Student: The site on this target includes a lone tryptophan, set in a strand between a glutamine and an arginine. The protein is a DUF3574 domain-containing protein from Microvirga.

Target sequence: MVRDTLYFGRNRPNGGAVREAEWRRFLNEIITPRFPDGLTVVKATGQWRNASGQIEREASQVVTMLHSGDPTARGKISEIIAEYRQRFDQEAVLRERATTCARF

Starting minibinder, 80 residues: MNVEEVEDNEENARRVWERVKERYPDIPDEEIEDMLKSALELAEKKDNFILLFRIPVGDVAIYFIFTKRDGRVTIRAVEQ

Co-folded model of the target and the binder:
Amino acid sequence: MVRDTLYFGRNRPNGGAVREAEWRRFLNEIITPRFPDGLTVVKATGQWRNASGQIEREASQVVTMLHSGDPTARGKISEIIAEYRQRFDQEAVLRERATTCARF
Amino acid sequence: MNVEEVEDNEENARRVWERVKERYPDIPDEEIEDMLKSALELAEKKDNFILLFRIPVGDVAIYFIFTKRDGRVTIRAVEQ
């Protein structure tokens, strides 16, 4: 099994944030149909120092999916990332991937 | 960097700092100190959280992910 964890930052490049309704719509229309058998969603906070030396904070959504790791499943992950980047003008979506050993 | 347990005491915080510096020597000491301080301060205030730090190093970014669950704080790192 493969575990993919996606970190969706909610700050917009021009200021403001991805609104709660916009996030729920993306989750329901783009993510859930691709992984209907199970996913988890948890809130997180991002923090970093900007070019001016100031600490910035960003609300994030953390989505975890288990899948077989076949090309179709990997393609669905890529589609989710591409759609989020396009809809919300994001430069990247952090993907953390882990391979789960076979049980037994 | 694999999962590392970060406990609220000076010895464990220094061990985590040293491991981060050993693995990522190009990250400035101040950035590591600030990151660990922020994570420990949040751990004093919240029972559960995920805290993400993004530190650019050359052509990649190192993401440090702190998770507090069941009274334990862990750290891991992902390069992207």

How do they fit together?

Tutor: Every structure and binding effect here is computed, not measured. The binder's first strand pairs with that target strand, its I50 and L52 making backbone hydrogen bonds along target T45 to Q47. On binder helix 2, E31 and D34 form salt bridges with target R49, and S38 hydrogen-bonds to target Q47. The binder's second and third strands meet target Y7 and V93 to E96. Each candidate is made from, and compared with, the best design so far, called the reference.

Student: Is E31→D a predicted gain, a loss or neutral for binding?

Tutor: Neutral, so the reference stays. Aspartate is one carbon shorter but keeps the charge and the salt bridge to target R49. Binder L51 and R54 pick up contacts with target Q47, without evident benefit.

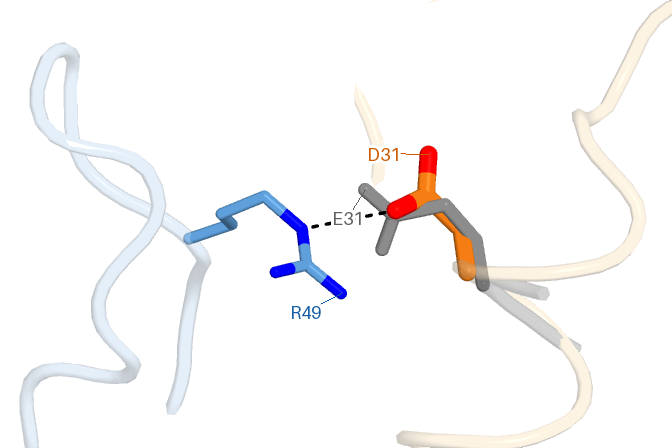
E31→D beside target R49, with the old side chain gray, the new one orange and the target blue. In every panel, a dashed line is a polar contact in that particular model; some don't hold up in repeat predictions, and the text doesn't count them.

Student: Does S38→T with Y63→M retain less predicted affinity than the reference?

Tutor: Yes, it retains less. In the reference, S38 bonds to target Q47, and Y63, on strand 2, rests against target L94. The candidate cannot be placed reliably on the target, and neither mutation can be blamed alone.

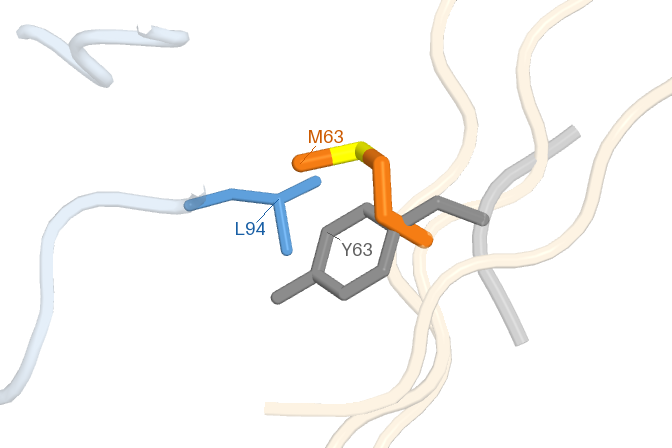
Y63→M beside target L94.

Student: I need something at least as good as the reference. Does I50→E with Y63→M clear that bar?

Tutor: No, it is predicted to fall short. Binder I50 lies against target A44, where a charge may be unwelcome, but the ring against target L94 is removed too. With no dependable model of the complex, the cause stays open.

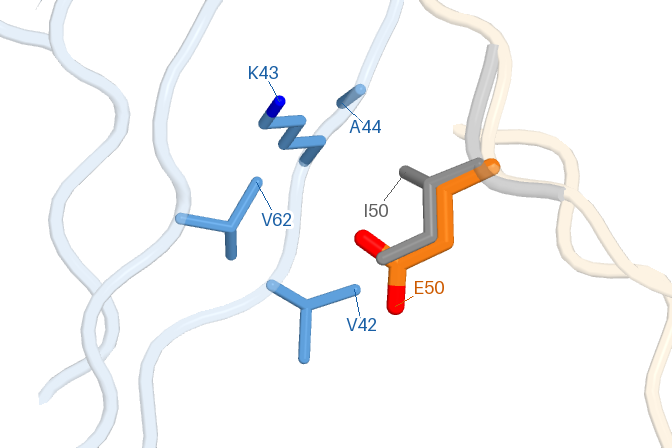
I50→E, laid onto the reference's pose, near target V42, K43, A44 and V62.

Student: What are I50→Y and L52→I together likely to do to binding?

Tutor: Likely nothing, and they are not kept. The tyrosine reaches beyond target A44 to Y7, V42 and V62, while the isoleucine touches target Y7 as leucine does. The backbone pairing survives. Touching more of the target does not necessarily improve a design.

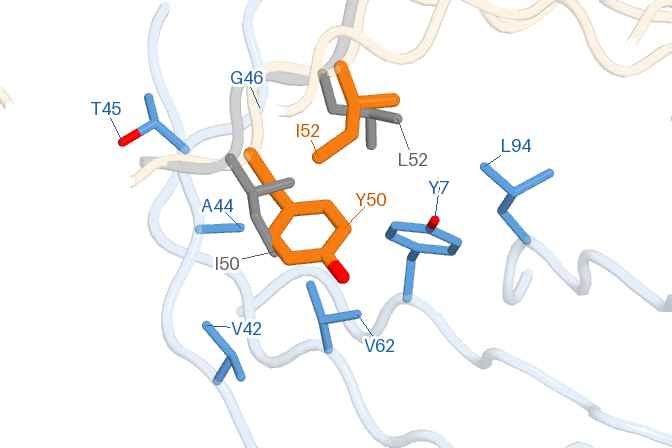
I50→Y and L52→I near target Y7, V42, A44, T45 and V62.

Student: Good or bad for binding: R54→D with R76→K?

Tutor: Bad, by prediction. Binder R54, on strand 1, only grazes target Q47 and W48. Binder R76, on strand 3, hydrogen-bonds to target Y7 and forms a salt bridge with target E96. Lysine lacks arginine's branched head and may not serve both partners, but the candidate's placement is uncertain, and the aspartate could also matter.

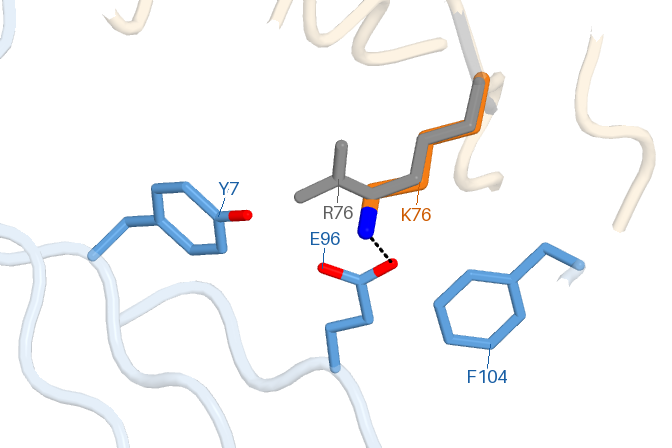
R76→K near target Y7, E96 and F104.

Student: How would you label F53→Y: gain, loss or neutral?

Tutor: A predicted gain, and it becomes the reference. Either ring on strand 1 lies against target Q47. What changes is the neighbouring binder R54, which now makes a backbone hydrogen bond with Q47 and leans on target W48. The added hydroxyl may help indirectly, by settling the strand into a longer pairing.

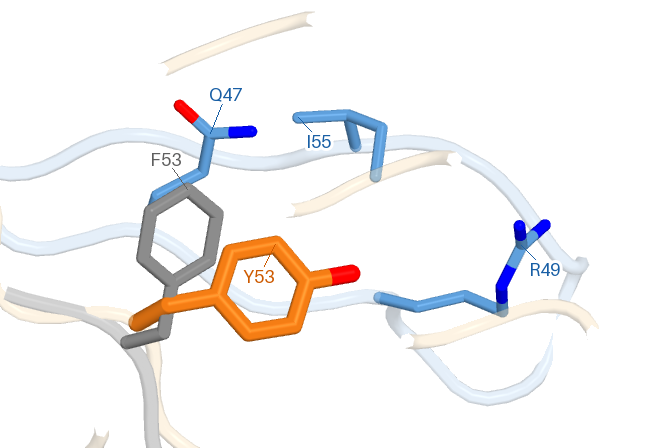
F53→Y near target Q47, R49 and I55.

Student: Does E31→D with S38→N hold less affinity than this reference?

Tutor: Yes, far less is predicted. In the reference, E31 touches target R49 and S38 bonds to target Q47, whereas the candidate finds no convincing fit. Since E31→D alone is neutral in the starting design, suspicion falls on asparagine, perhaps too large for the serine's place.

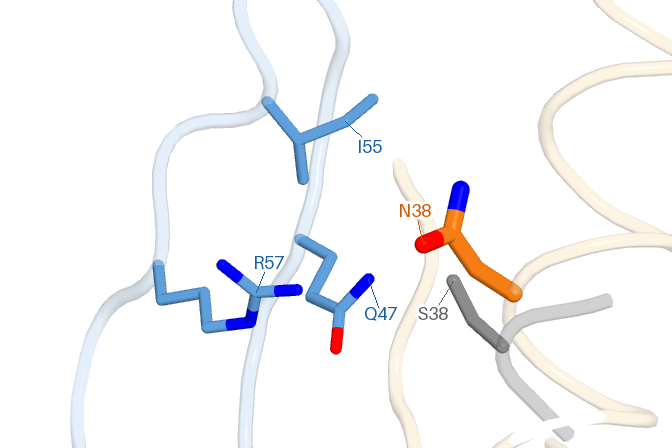
S38→N near target Q47, I55 and R57.

Student: Does E31→D with L42→F at least match the reference?

Tutor: Yes, it is predicted to surpass it, and both mutations carry forward. On helix 2, L42 has no lasting target contact, but phenylalanine reaches target T45 and R57. Binder D31 forms a salt bridge with target R49, which E31 now only touches, and binder E41 gains one with R57. The ring plausibly fills a gap between helix and target, though the credit belongs to the pair.

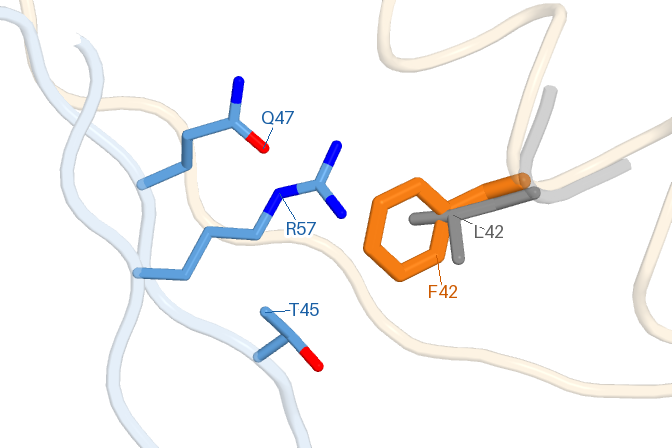
L42→F near target T45, Q47 and R57.

Student: What is R54→F likely to do to binding?

Tutor: Likely diminish it greatly. Binder R54 bonds to target Q47 through its backbone and lies against target W48, while the candidate has no trustworthy bound arrangement. Arginine's flexible, positively charged side chain may suit the tryptophan's ring in a way phenylalanine cannot.

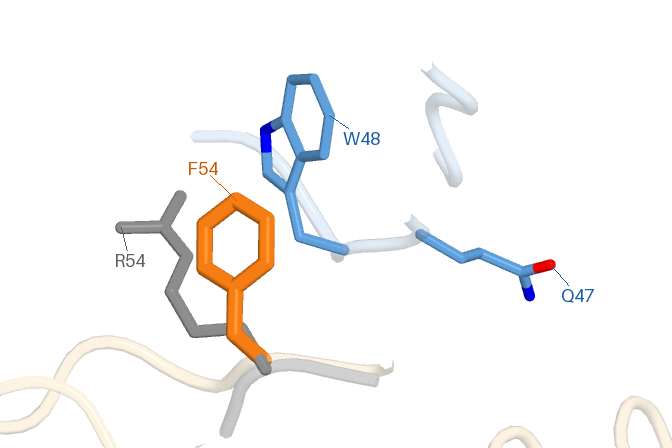
R54→F beside target Q47 and W48.

Student: Is F42→L with R54→P good or bad for binding?

Tutor: Very bad, in the prediction. Leucine gives up the contacts with target T45 and R57, and binder E41 loses its salt bridge. Proline still touches target W48, as binder Y53 now does, but the backbone bond to target Q47 disappears, consistent with proline having no amide hydrogen to donate. Either mutation could be costly.

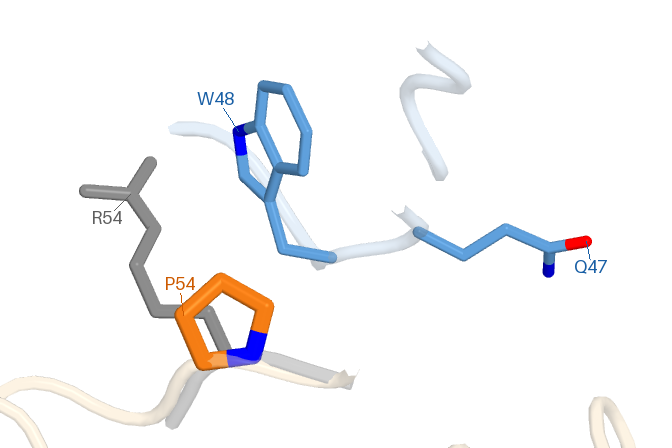
R54→P beside target Q47 and W48.

Student: Gain, loss or neutral for E41→H with F42→W?

Tutor: A predicted loss. Histidine drops the salt bridge to target R57, and tryptophan keeps the contact with target T45 but not with R57. Both positions let go of the same arginine, which probably explains the result.

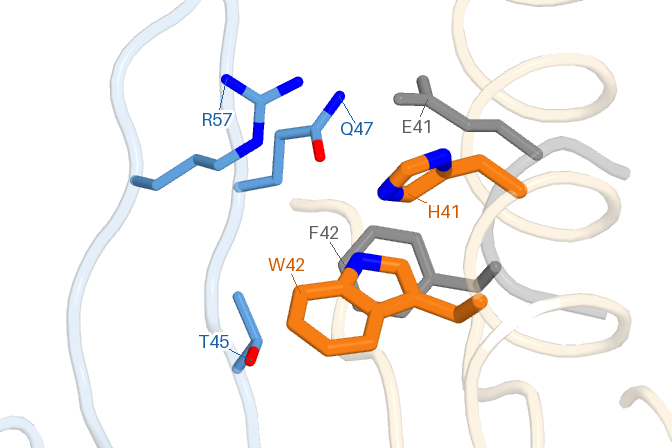
F42→W and E41→H near target T45, Q47 and R57.

Student: Does I32→F with N48→S retain less affinity than the reference?

Tutor: No, it is predicted to hold more, and becomes the new reference. Binder position 32 is on helix 2 and position 48 is in a loop, and neither touches the target steadily, before or after. Binder S38 gains a hydrogen bond to target R57, so the helix may shift subtly, but the contacts do not really explain this gain.

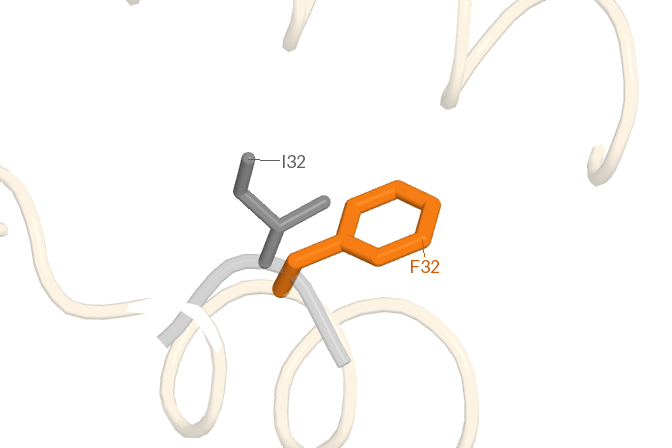
I32→F, with no target residue close enough to draw.

Student: Is D26→G with L52→V at least as good as that?

Tutor: Yes, it matches it in predicted binding, so the reference stands. Binder position 26, in a loop, has no stable target contact either way. Valine at 52 preserves the contact with target Y7 and the backbone bonds to target T45 and Q47, suggesting that a smaller aliphatic side chain suffices.

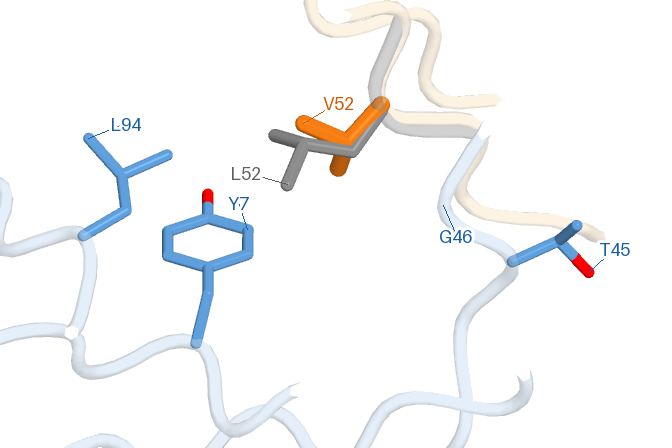
L52→V near target Y7, T45, G46 and L94.

Student: What should I expect for binding from I50→F with V78→F?

Tutor: Likely a steep decline. Binder I50 sits against target A44, and V78, on strand 3, against target E96. The rings may crowd the interface, but no reliable complex emerges to show it. Tyrosine's earlier tolerance at 50 points tentatively to position 78.

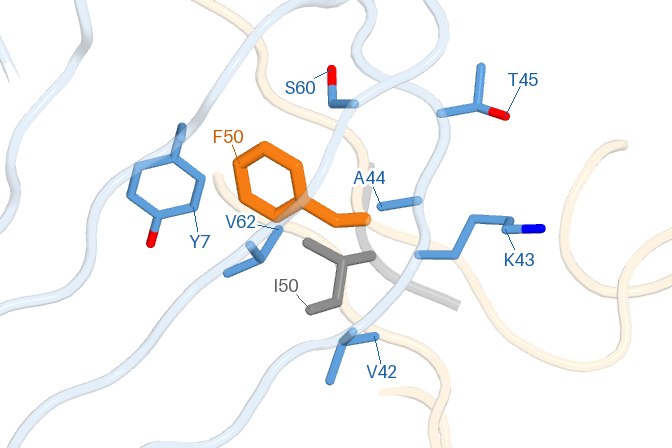
I50→F near target Y7, V42, A44 and V62.

Student: Good or bad for binding: R76→V with Q80→M?

Tutor: Bad, by a wide predicted margin. Binder R76 bonds to target Y7 and E96, and Q80, on the same strand, to the backbone of target V93 and R95. Where the candidate sits is unclear, but these nonpolar side chains presumably cannot replace those bonds.

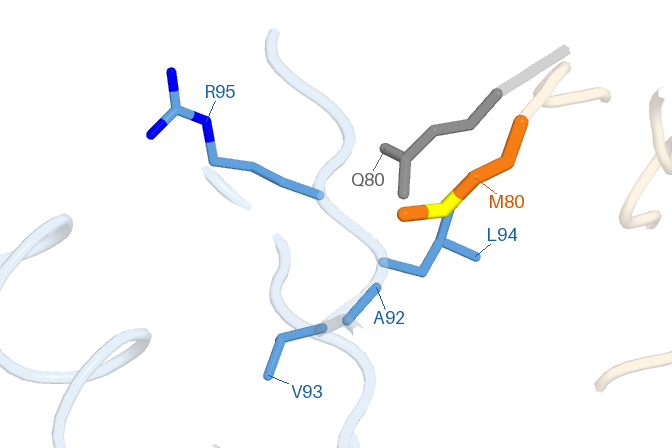
Q80→M near target A92, V93, L94 and R95.

Student: Which label fits F42→Y with V78→Y: gain, loss or neutral?

Tutor: A large predicted loss. Binder Y42 adds a hydrogen bond to target T45 but leaves target R57, and binder Y78 adds one to target E96, which valine merely touches. New hydrogen bonds must repay the cost of shedding water, and these may not offset the lost arginine contact or the extra bulk.

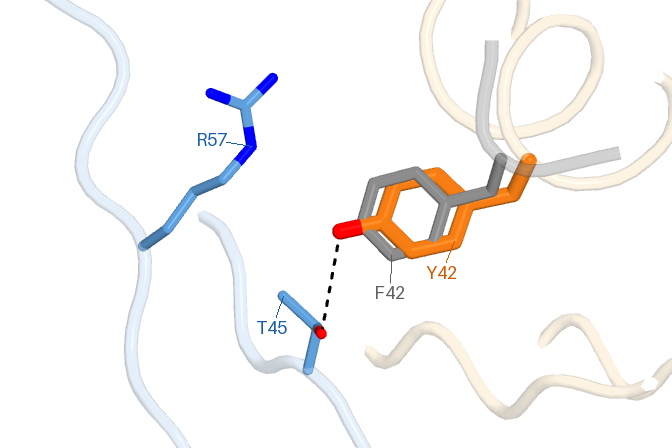
F42→Y beside target T45 and R57.

Student: Does R76→N retain less affinity than the reference?

Tutor: Yes, much less, as modelled. Asparagine hydrogen-bonds to target E96 but loses the salt bridge and the bond to target Y7. Elsewhere, binder S38 and F42 lose target R57, although binder Y53 gains target W48. This single mutation suggests that arginine's reach and charge help seat the whole binder.

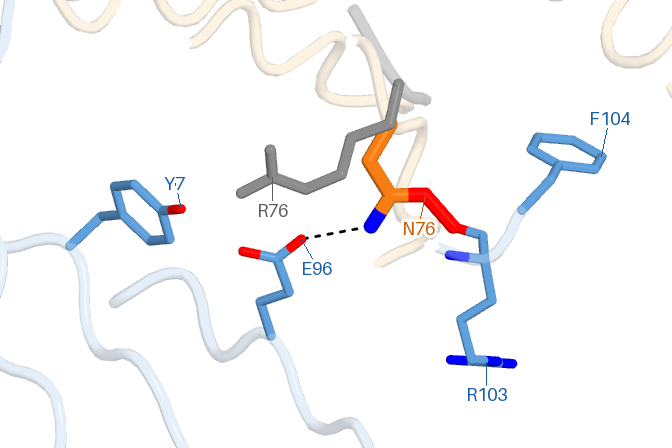
R76→N near target Y7, E96, R103 and F104.

Student: Does F42→W with I50→W clear the bar set by the reference?

Tutor: No, it is predicted to fall far short. Binder W50 keeps its backbone bond and spreads from target A44 onto Y7, V42 and V62. However, binder W42 keeps target T45 without R57, and binder R54 comes off target W48. The bulky rings may push the binder out of position.

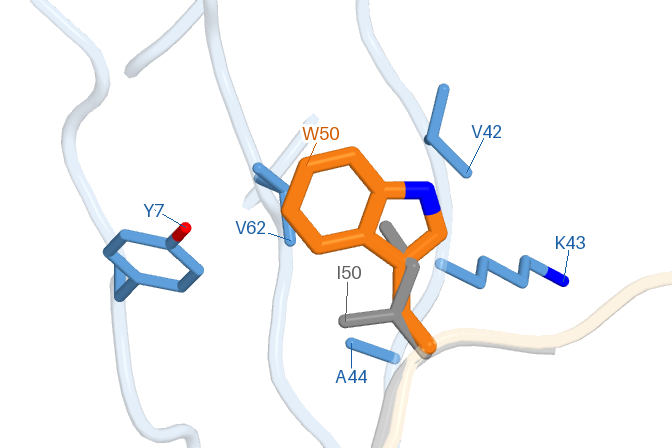
I50→W near target Y7, V42, A44 and V62.

Student: Which design is best overall?

Tutor: The one carrying E31→D, I32→F, L42→F, N48→S and F53→Y. It is predicted to bind far better than the start, and its interface is modelled with confidence.

Final sequence: MNVEEVEDNEENARRVWERVKERYPDIPDEDFEDMLKSALEFAEKKDSFILLYRIPVGDVAIYFIFTKRDGRVTIRAVEQ

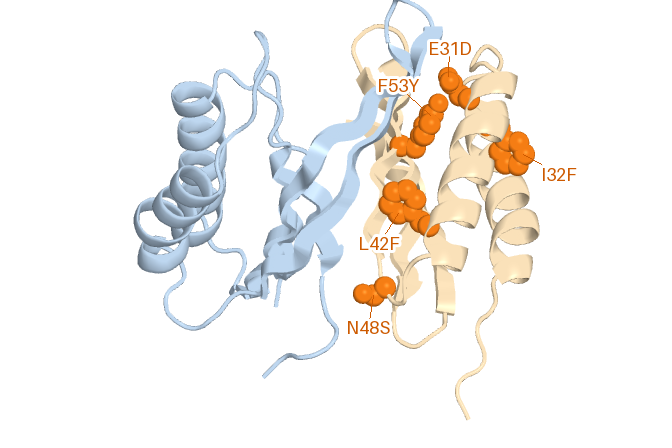
The final complex, with the target pale blue, the binder pale orange and side chains that differ from the start as orange spheres.

Student: So what does this target want from a binder?

Tutor: The predictions favor a strand whose backbone pairs with target T45 and Q47 through binder positions 50, 52 and 54. Along it, they favor an aliphatic residue at 52 against target Y7, tyrosine at 53, and arginine at 54 against target W48. Isoleucine suffices at 50, where no candidate with a ring brings a gain.

On helix 2, they favor acids at 31 and 34 for target R49, and serine at 38, glutamate at 41 and phenylalanine at 42 around target R57. Binder F32 and S48 help as a pair, apparently indirectly. Across the sheet, they favor keeping Y63 against target L94, arginine at 76 for target Y7 and E96, a compact valine at 78, and glutamine at 80 for the target's backbone.

They argue most directly against phenylalanine at 54 and asparagine at 76. With less certainty, because the mutations come in pairs, they also discourage proline at 54, an acid at 50, rings at 78, and anything larger than serine at 38 or phenylalanine at 42.